The starting design is a 65-residue minibinder set against a lipocalin-like domain-containing protein from Ornithobacterium, mostly meeting the target's strands. The structures and binding outcomes described here are all computed, with no affinity measurement behind them.

Target sequence, possibly one domain of the protein: MKKVLLLMLSVAFFASCSPTQNAAKQSAKDFRGDWTLTSVTPREAGIQITSLFNQAPQSCFVGSSWHLVANNNSGNYIFNNVSCSSEPNKINWHMTNENGVNYFWFKRIAAGEKAKNVLTGYKLKVENISDYQAHLSQEVPVGNQKTIIDYYFTKTSK

Starting binder sequence: MDIIIRKGNTIYVLVQLSDGRYAIYSFTAKPGSEEEKEFIEYVKNNPDKEDSRYKLLGDFPAEKF

In silico complex, binder last:
């Protein structure tokens, strides 16, 4: 009696990630780690930033320490200005890629709040990133015109 | 996000409305004047209230995460 070895061809369903999902995932690896927000500067003259991210003055954010964890999209930032709250600001973050342009998104998570229940956040365009610096920008509509705020992060050594 | 933009004698203030949208108001005043200060203070304290002195230019949604 010949045992017929039935070679069951299991069709492995390879879920093909889109090019934009792959670019965003790769970009998230570049952002992981520790950064200092060294500069927040309006691109045009005559612009005064009185608060950022609906939270605190620009002077609190300049010099702030950002910790980004890629594997679970978690992190925090801490204000280092003595005039500002020293409590860590818990965040969730992620990357998107839209027409070849990477965007860094973050949202604050209040104590006792679930990240999935926070539906809005902040979107920053990635202008450039290296092992030492990240240049992000925020486009702010002003009537039928736009203004741009530039953010420079410096990678913390080690 | 609260942003003040000064272009000549036109002052723009971006503020967040109570429903989460952002609004942009404008007013013509000399930079540094008491009229400018009153404009900025009023809009920041009353973002949802229209006032005939101050022009609402428009509104836009918060970014959806």
């Amino acid at each position: 009696m010949k045992k017929v070895l039935l070679l069951m061809l299991s069709v492995a369903f390879f879920a093909s990630c889109s090019p934009t999902q792959n670019a965003a995932k790769q970009s998230a690896k570049d952002f992981r780690g520790d950064w200092t927000l060294t500069s927040v500067t309006p691109r045009e003259a005559g612009i005064q930033i009185t608060s950022l991210f609906n939270q605190a003055p620009q002077s609190c954010f300049v010099g702030s320490s950002w910790h980004l964890v890629a594997n679970n999209n978690s992190g925090n930032y801490i204000f280092n200005n003595v005039s500002c709250s020293s409590e860590p600001n818990k965040i969730n973050w992620h990357m998107t890629n839209e027409n070849g342009v990477n965007y860094f998104w973050f949202k604050r998570i209040a104590a006792g709040e679930k990240a999935k229940n926070v539906l809005t956040g902040y979107k920053l365009k990635v202008e450039n990133i290296s092992d030492y610096q990240a240049h992000l920008s925020q486009e702010v509509p002003v009537g039928n015109q736009k203004t741009i705020i530039d953010y420079y992060f410096t990678k913390t050594s080690k | 996000m609260d942003i003040i933009i000064r272009k000549g004698n036109t002052i723009y203030v971006l503020v967040q409305l109570s429903d989460g949208r952002y609004a942009i108001y404008s007013f013509t005043a000399k930079p540094g004047s008491e009229e400018e200060k009153e404009f900025i203070e009023y809009v920041k304290n009353n973002p949802d209230k229209e006032d005939s002195r101050y022009k609402l230019l428009g509104d836009f949604p918060a970014e959806k995460f």

The binder's first strand lies along the target, with Ile3, Ile4 and Ile5 against target Val140, Thr50 and Ile47, respectively. On either side, binder Met1 makes a backbone hydrogen bond to target Asn54, and binder Lys7 forms a salt bridge with target Glu44. From other strands, binder Tyr12 and Phe60 rest on target Val142 and Pro141.

The binder's tail covers a second patch. Its Ala62 meets target Thr120, and its Glu63 lies against target Trp105 and Lys123, with a backbone hydrogen bond to target Gly121. Its last residue, Phe65, nestles among target residues including Trp93, His94, Trp105 and Phe106. Each trial makes substitutions in the incumbent, the best binder so far.

## Trial 1: Asp2 and Glu63

With tyrosine in place of Asp2 and threonine in place of Glu63, the design ranks worse. Originally Asp2 only grazes target Ser51, while Glu63 lies along target Trp105 and Lys123. The variant cannot be placed reliably, so its contacts are unknown, and neither substitution can be blamed alone.

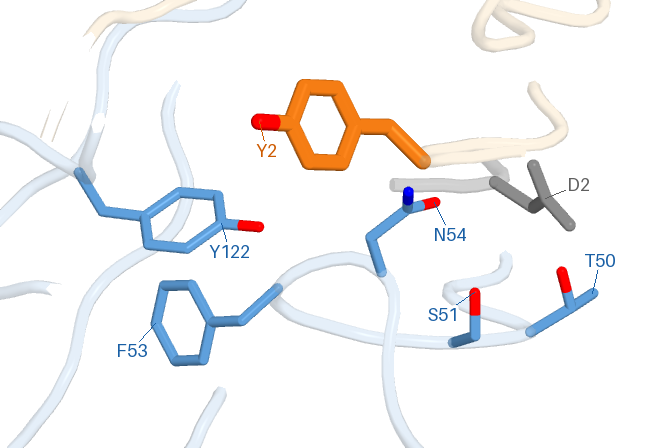
Tyrosine (orange) in place of Asp2 (gray), with the variant overlaid on the earlier pose and target Ser51, Phe53, Asn54 and Tyr122 in blue. Here and below, any dashes link polar atoms that lie close in one sampled model; only those that persist from model to model count as bonds in the text.

## Trial 2: Gln16

Leucine in place of Gln16 is predicted to be harmless, and the incumbent stays. The glutamine skims target Asn54 and the leucine skims target Thr120, suggesting a peripheral position. The binder's tail loses its Ala62 contact and its backbone bond to target Gly121 at no evident cost.

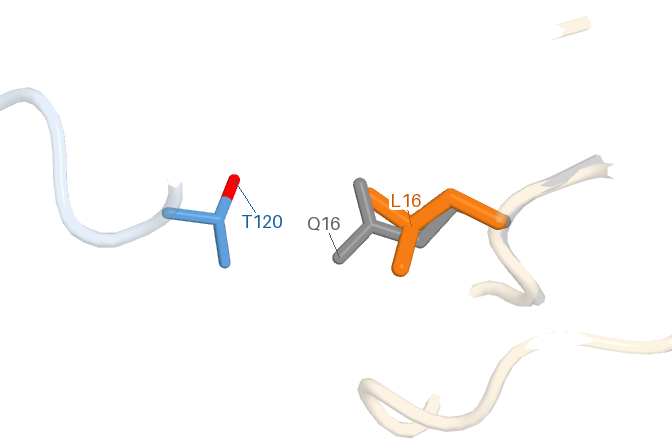
Leucine in place of Gln16 near target Thr120, with the old binder overlaid on the new pose.

## Trial 3: Leu14

Phenylalanine in place of Leu14 leaves predicted binding about the same. The leucine hardly reaches target Val140 and Pro141, whereas the ring rests on both. Binder Met1 also gains these partners, and binder Ile3 meets target Ile49. The added contact brings no clear advantage, and the substitution is not kept.

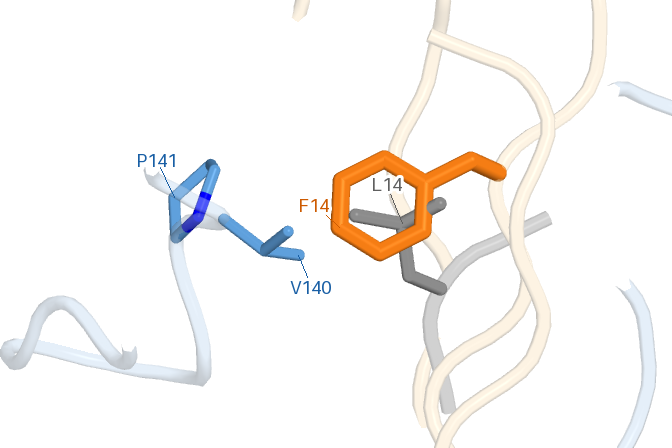
Phenylalanine in place of Leu14, beside target Val140 and Pro141.

## Trial 4: Leu14

Isoleucine in place of Leu14 makes a far better predicted binder and is carried forward. Where leucine made only glancing contact, isoleucine settles against target Pro141. Binder Met1 also reaches that proline, Ile3 gains target Leu52, and Glu63 trades its backbone bond to target Gly121 for a salt bridge with target Lys123. Since the larger phenylalanine did not help, the benefit may come from shape: isoleucine branches close to the backbone, which suits a strand and may seat the whole interface better.

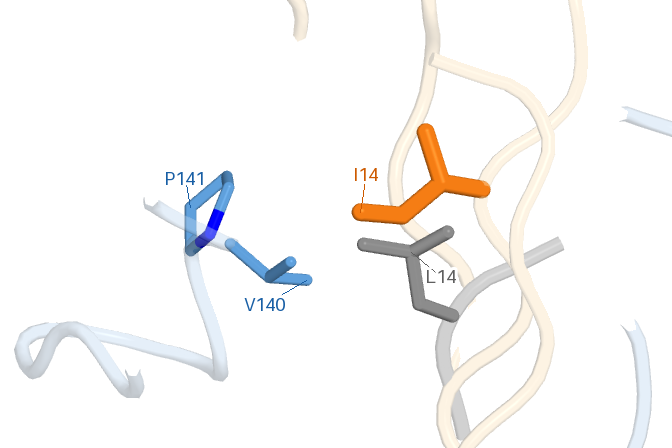
Isoleucine in place of Leu14, beside target Val140 and Pro141.

## Trial 5: Asp2

The predicted effect of isoleucine in place of Asp2 is strongly negative. In the incumbent, Asp2 leans on target Asn54 and pairs its backbone with those of target Phe53 and Asn54. The isoleucine pairs with target Thr50 instead, while binder Ile4 loses its backbone bond to target Ser51 and Ile3 leaves target Leu52. The start of the chain appears to slip out of alignment.

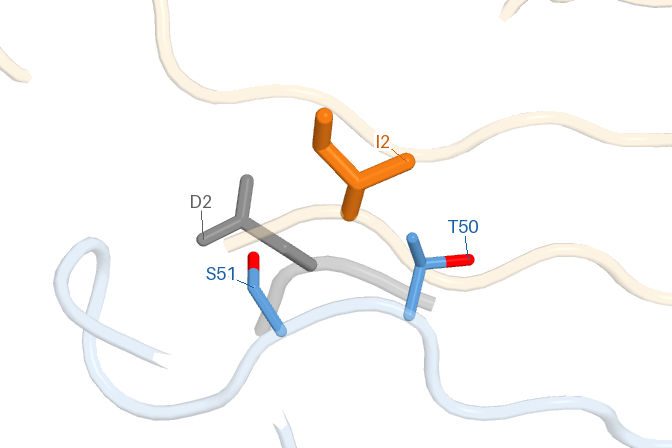
Isoleucine in place of Asp2 near target Thr50 and Ser51, with the old binder overlaid on the new pose.

## Trial 6: Ile5

Predicted binding is weaker with leucine in place of Ile5. The isoleucine spans target Ile47, Val140 and Val142, which the leucine exchanges for target Ile49. Despite new contacts elsewhere, binder Met1 and Ile14 come off target Pro141, and Ile3 off target Leu52. Undoing this packing, gained in trial 4, plausibly explains the decline.

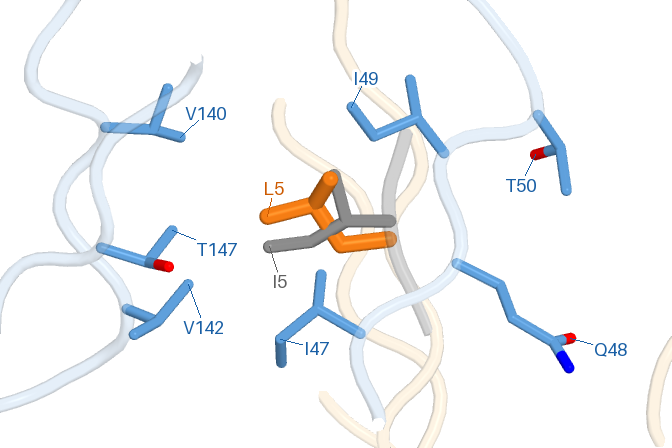
Leucine in place of Ile5, among target Ile47, Ile49, Val140 and Val142.

## Trial 7: Glu63 and Phe65

Methionine in place of Glu63, together with leucine in place of Phe65, ranks far worse. The pair removes both the charge that meets target Lys123 and the ring lodged among target Trp93, His94, Trp105 and Phe106. No dependable bound arrangement emerges, and either loss could be responsible.

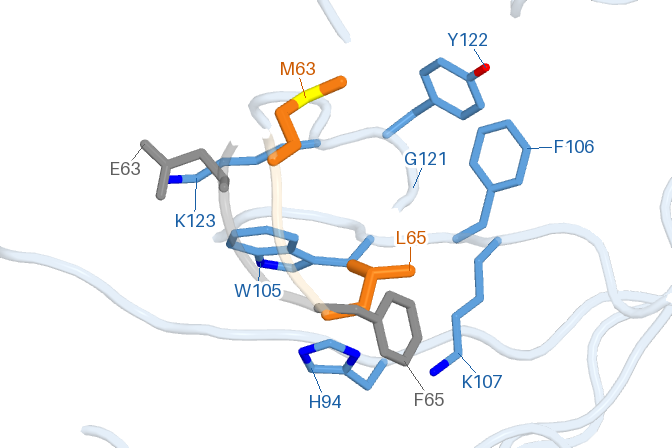
Leucine in place of Phe65 and methionine in place of Glu63, with target His94, Trp105, Phe106 and Lys123.

## Trial 8: Phe60

Tyrosine in place of Phe60 is predicted to be very harmful. Either ring sits on target Pro141, and the variant even adds a hydrogen bond from binder Arg6 to target Gln48 and contact between binder Leu57 and target Gly143. The contacts do not explain the result, though a hydroxyl can be costly in a nonpolar setting.

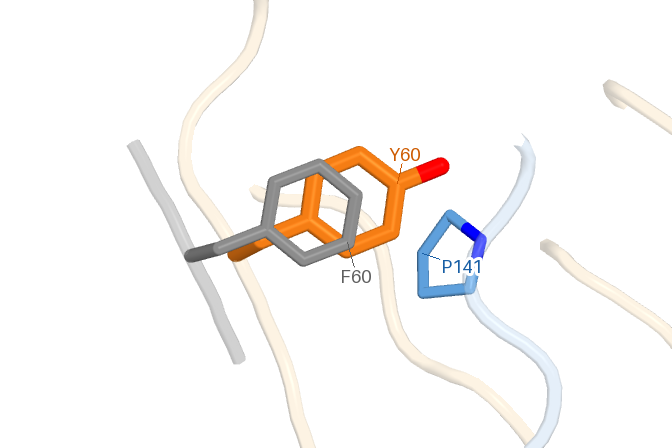
Tyrosine in place of Phe60, beside target Pro141.

## Trial 9: Arg6 and Phe65

Asparagine in place of Arg6 and histidine in place of Phe65 give a far poorer predicted binder. The incumbent's Arg6 lies against target Gln48, their backbones hydrogen-bonded, and its Phe65 occupies the target's aromatic patch. The variant's position is too uncertain to read contacts from. A smaller, more polar ring may suit that patch less well, but its effect cannot be separated from the asparagine's.

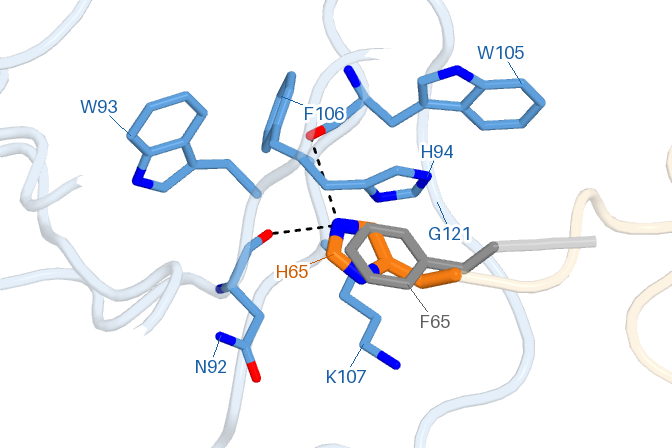
Histidine in place of Phe65, among target Trp93, His94, Trp105 and Phe106.

## Trial 10: Ile3 and Glu63

With leucine in place of Ile3 and serine in place of Glu63, predicted binding is much weaker. The leucine keeps target Val140 but swaps target Leu52 for Ile149. The short, neutral serine keeps target Trp105 but loses Lys123, salt bridge included. Binder Met1 and Ile14 also leave target Pro141. Both patches are disturbed, so the cause remains unassigned.

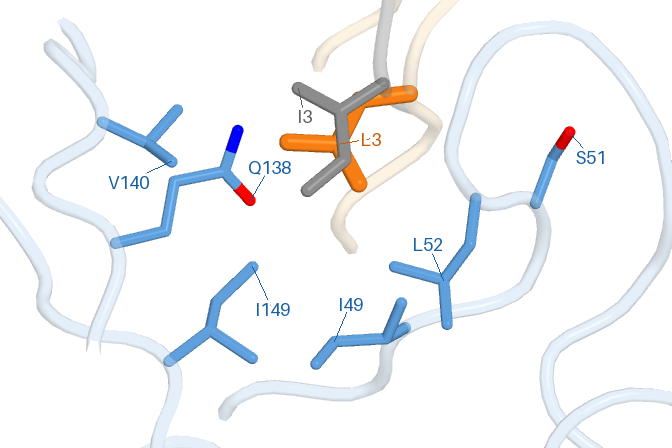
Leucine in place of Ile3, among target Leu52, Val140 and Ile149.

## Trial 11: Ile24

Glutamine in place of Ile24 ranks better and joins the incumbent. On the binder's third strand, the isoleucine simply rests against target Pro141, whereas the glutamine hydrogen-bonds to the backbone of target Pro141 and Gly143. Binder Arg6 also exchanges packing for a hydrogen bond with target Gln48. The likely lesson is that a stretch with nonpolar side chains still offers backbone groups that an amide can satisfy.

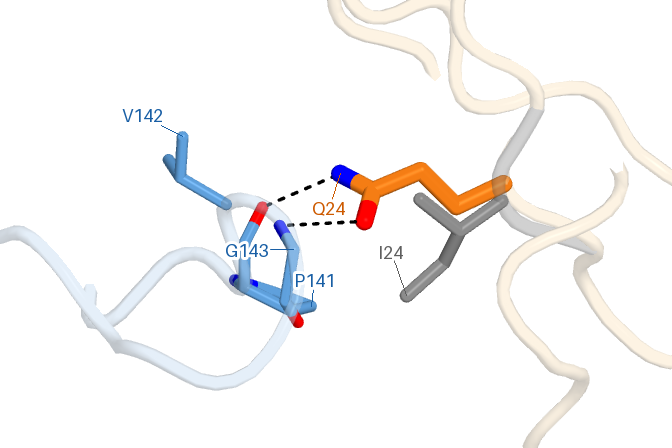
Glutamine in place of Ile24, beside target Pro141, Val142 and Gly143.

## Trial 12: Ile5

On this incumbent, leucine in place of Ile5 has an essentially neutral predicted effect and is not adopted. The leucine retains target Ile47 and Val140 while adding Ile49. Binder Asp2 gains a hydrogen bond to target Tyr122, and Arg6 loses one to target Gln48. The packing lost in trial 6 survives here, suggesting that tolerance for leucine depends on the surrounding design.

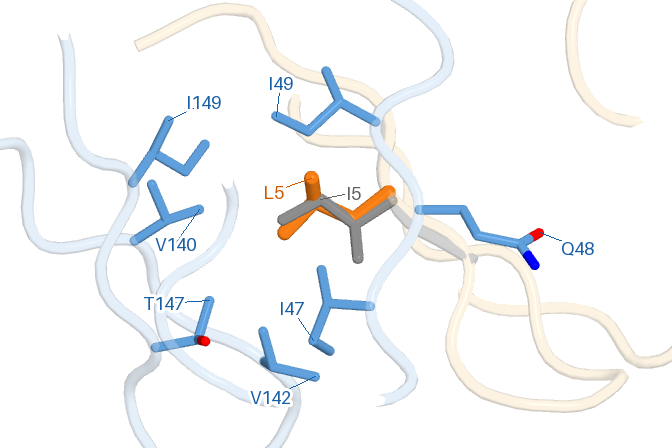
Leucine in place of Ile5, with target Ile47, Ile49 and Val140.

## Trial 13: Ile3

Valine in place of Ile3 is predicted to be harmful. Both side chains reach target Leu52 and Val140, although valine, a carbon smaller, may fill the space less fully. The one contact lost is elsewhere, the salt bridge between binder Glu63 and target Lys123, and this may contribute.

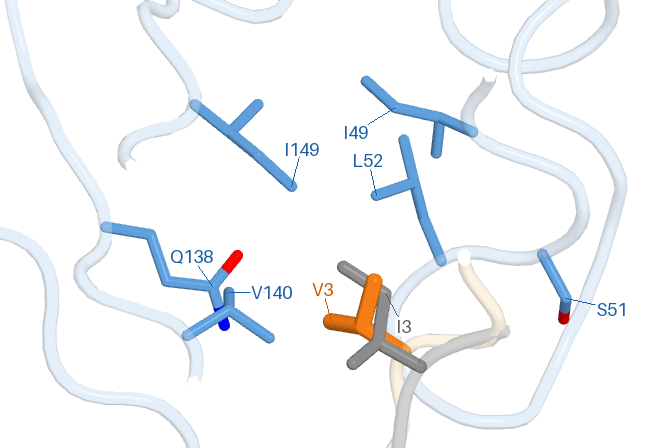
Valine in place of Ile3, among target Ile49, Leu52 and Val140.

## Trial 14: Glu63

The design ranks far worse with tyrosine in place of Glu63. The ring still lies against target Trp105 and Lys123 but cannot form the salt bridge, and no other contact changes. With this position altered alone, the result suggests that its negative charge supplies something that packing does not replace.

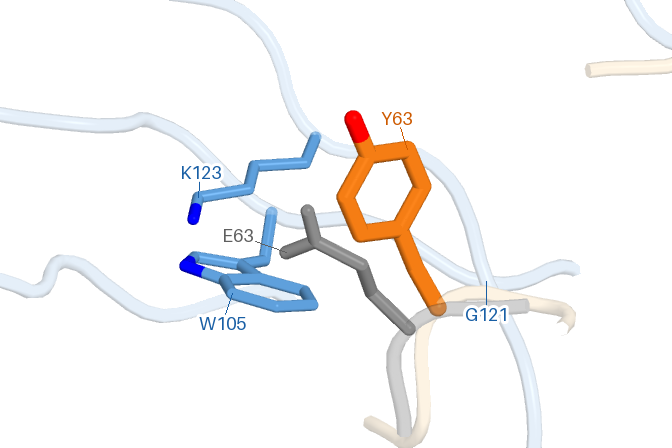
Tyrosine in place of Glu63, with target Trp105, Gly121 and Lys123.

## Trial 15: Asp2

Leucine in place of Asp2 yields a much poorer predicted binder. It holds on to target Asn54 but drops the backbone bond to target Phe53. Binder Met1 leaves target Pro141, and binder Glu63 loses its salt bridge. Taken with trial 5, this suggests that the small, polar aspartate supports the local backbone pairing better than a branched hydrophobic residue does.

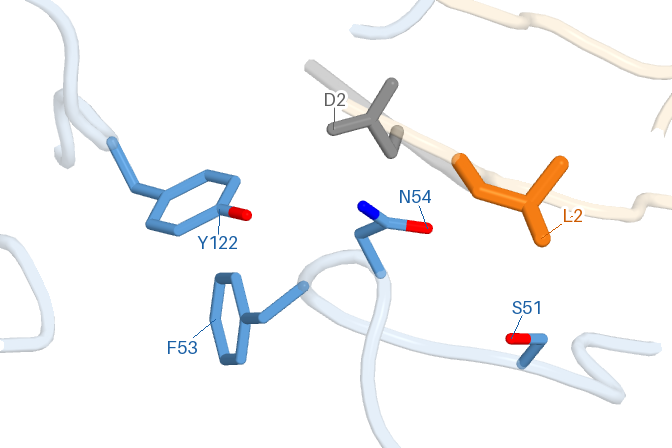
Leucine in place of Asp2, near target Ser51, Phe53, Asn54 and Tyr122.

## Trial 16: Tyr12

Methionine in place of Tyr12 has a negative predicted effect. Both residues contact target Val142, but the start of the binder rearranges. Its Met1 and Asp2 gain hydrogen bonds, while Met1 leaves target Pro141, Ile3 leaves target Leu52, and Ile4 loses its backbone bond to target Ser51. A rigid ring may brace the interface better than a flexible chain.

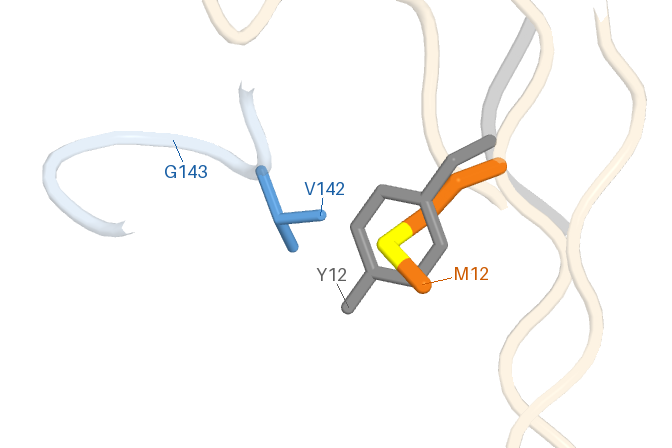
Methionine in place of Tyr12, beside target Val142 and Gly143.

## Trial 17: Gln16 and Lys64

Predicted binding is stronger with leucine in place of Gln16 and proline in place of Lys64, and both enter the incumbent. Before and after, position 16 only brushes target Thr120, and position 64 target Trp105 and Leu119. Binder Arg6 gains packing against target Gln48, but the contacts explain little. Proline might stiffen the tail between Glu63 and Phe65. However, the leucine was tried alone only in an earlier design, so neither substitution can take the credit.

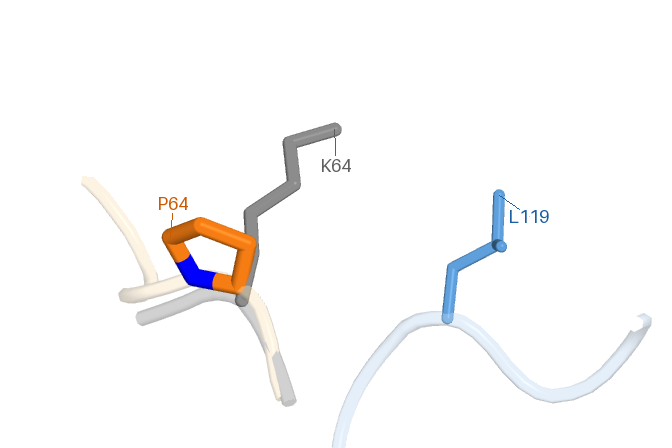
Proline in place of Lys64, near target Leu119.

## Trial 18: Ile3 and Lys7

Lysine in place of Ile3 and leucine in place of Lys7 are together predicted to be very harmful. The first puts a charge where isoleucine met the nonpolar target residues Leu52 and Val140. The second removes the charge that paired with target Glu44. Either could be damaging, and the variant has no trustworthy placement to examine.

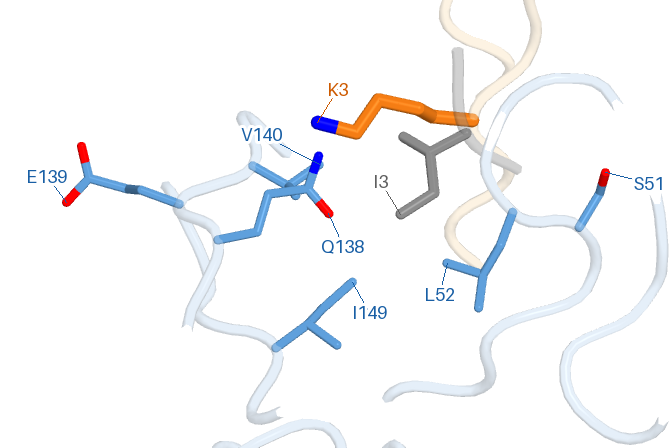
Lysine in place of Ile3 near target Leu52, Val140 and Ile149, with the variant overlaid on the earlier pose.

## Trial 19: Tyr12

Tryptophan in place of Tyr12 ranks about the same, so the tyrosine stays. The incumbent's ring covers target Val142 and Gly143, of which tryptophan keeps only the valine. Binder Ile3 gains target Ile49, and Ile4 trades packing against target Thr50 for a backbone hydrogen bond to it. Alongside the methionine result, this points to a preference for an aromatic residue.

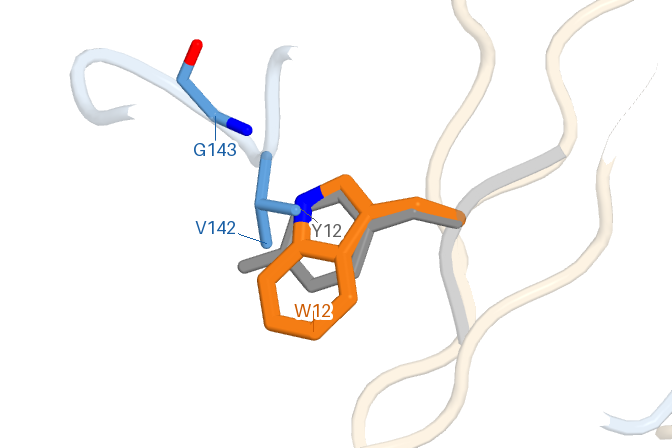
Tryptophan in place of Tyr12, beside target Val142 and Gly143.

## The final design and what the target favors

The best design is the one from trial 17: MDIIIRKGNTIYVIVLLSDGRYAQYSFTAKPGSEEEKEFIEYVKNNPDKEDSRYKLLGDFPAEPF

It carries isoleucine in place of Leu14, leucine in place of Gln16, glutamine in place of Ile24 and proline in place of Lys64. It ranks far better than the start, and its interface is predicted with confidence.

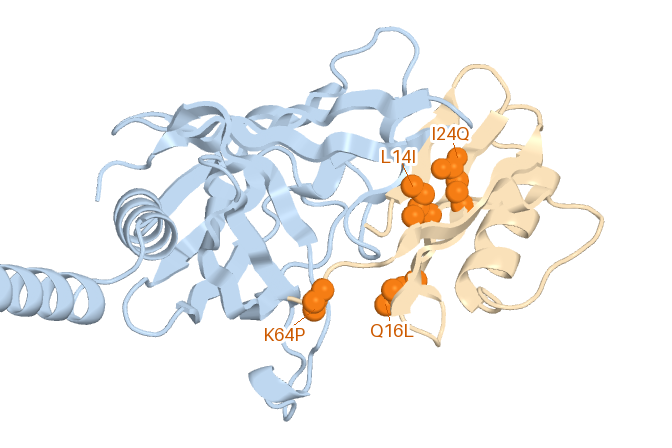
The whole final complex, with the target pale blue, the binder pale orange and the side chains that differ from the start as orange spheres.

The predictions favor a binder whose residues 2, 4 and 6 pair backbone to backbone with the target between Gln48 and Asn54. Aspartate is preferred at binder position 2, and isoleucine at 3, against target Leu52 and Val140. Isoleucine is also the safer choice at 5, where leucine is tolerated in only one setting. Binder Lys7 complements target Glu44, though it is never changed alone.

Around target Pro141 to Gly143, they favor isoleucine at binder position 14, phenylalanine at 60, an aromatic ring at 12, and glutamine at 24 to reach the target's backbone. In the tail, they favor glutamate at 63 opposite target Lys123. Binder Phe65 appears to anchor the aromatic patch, although it is only replaced in paired substitutions, and Leu16 and Pro64 are supported as a pair.

The predictions argue against branched hydrophobic residues at binder position 2, a smaller side chain at 3, methionine at 12, an added hydroxyl at 60 and loss of the charge at 63. Extra contacts alone are a poor guide: the favored designs keep the backbone pairing, the packing around target Pro141 and the tail's salt bridge intact together.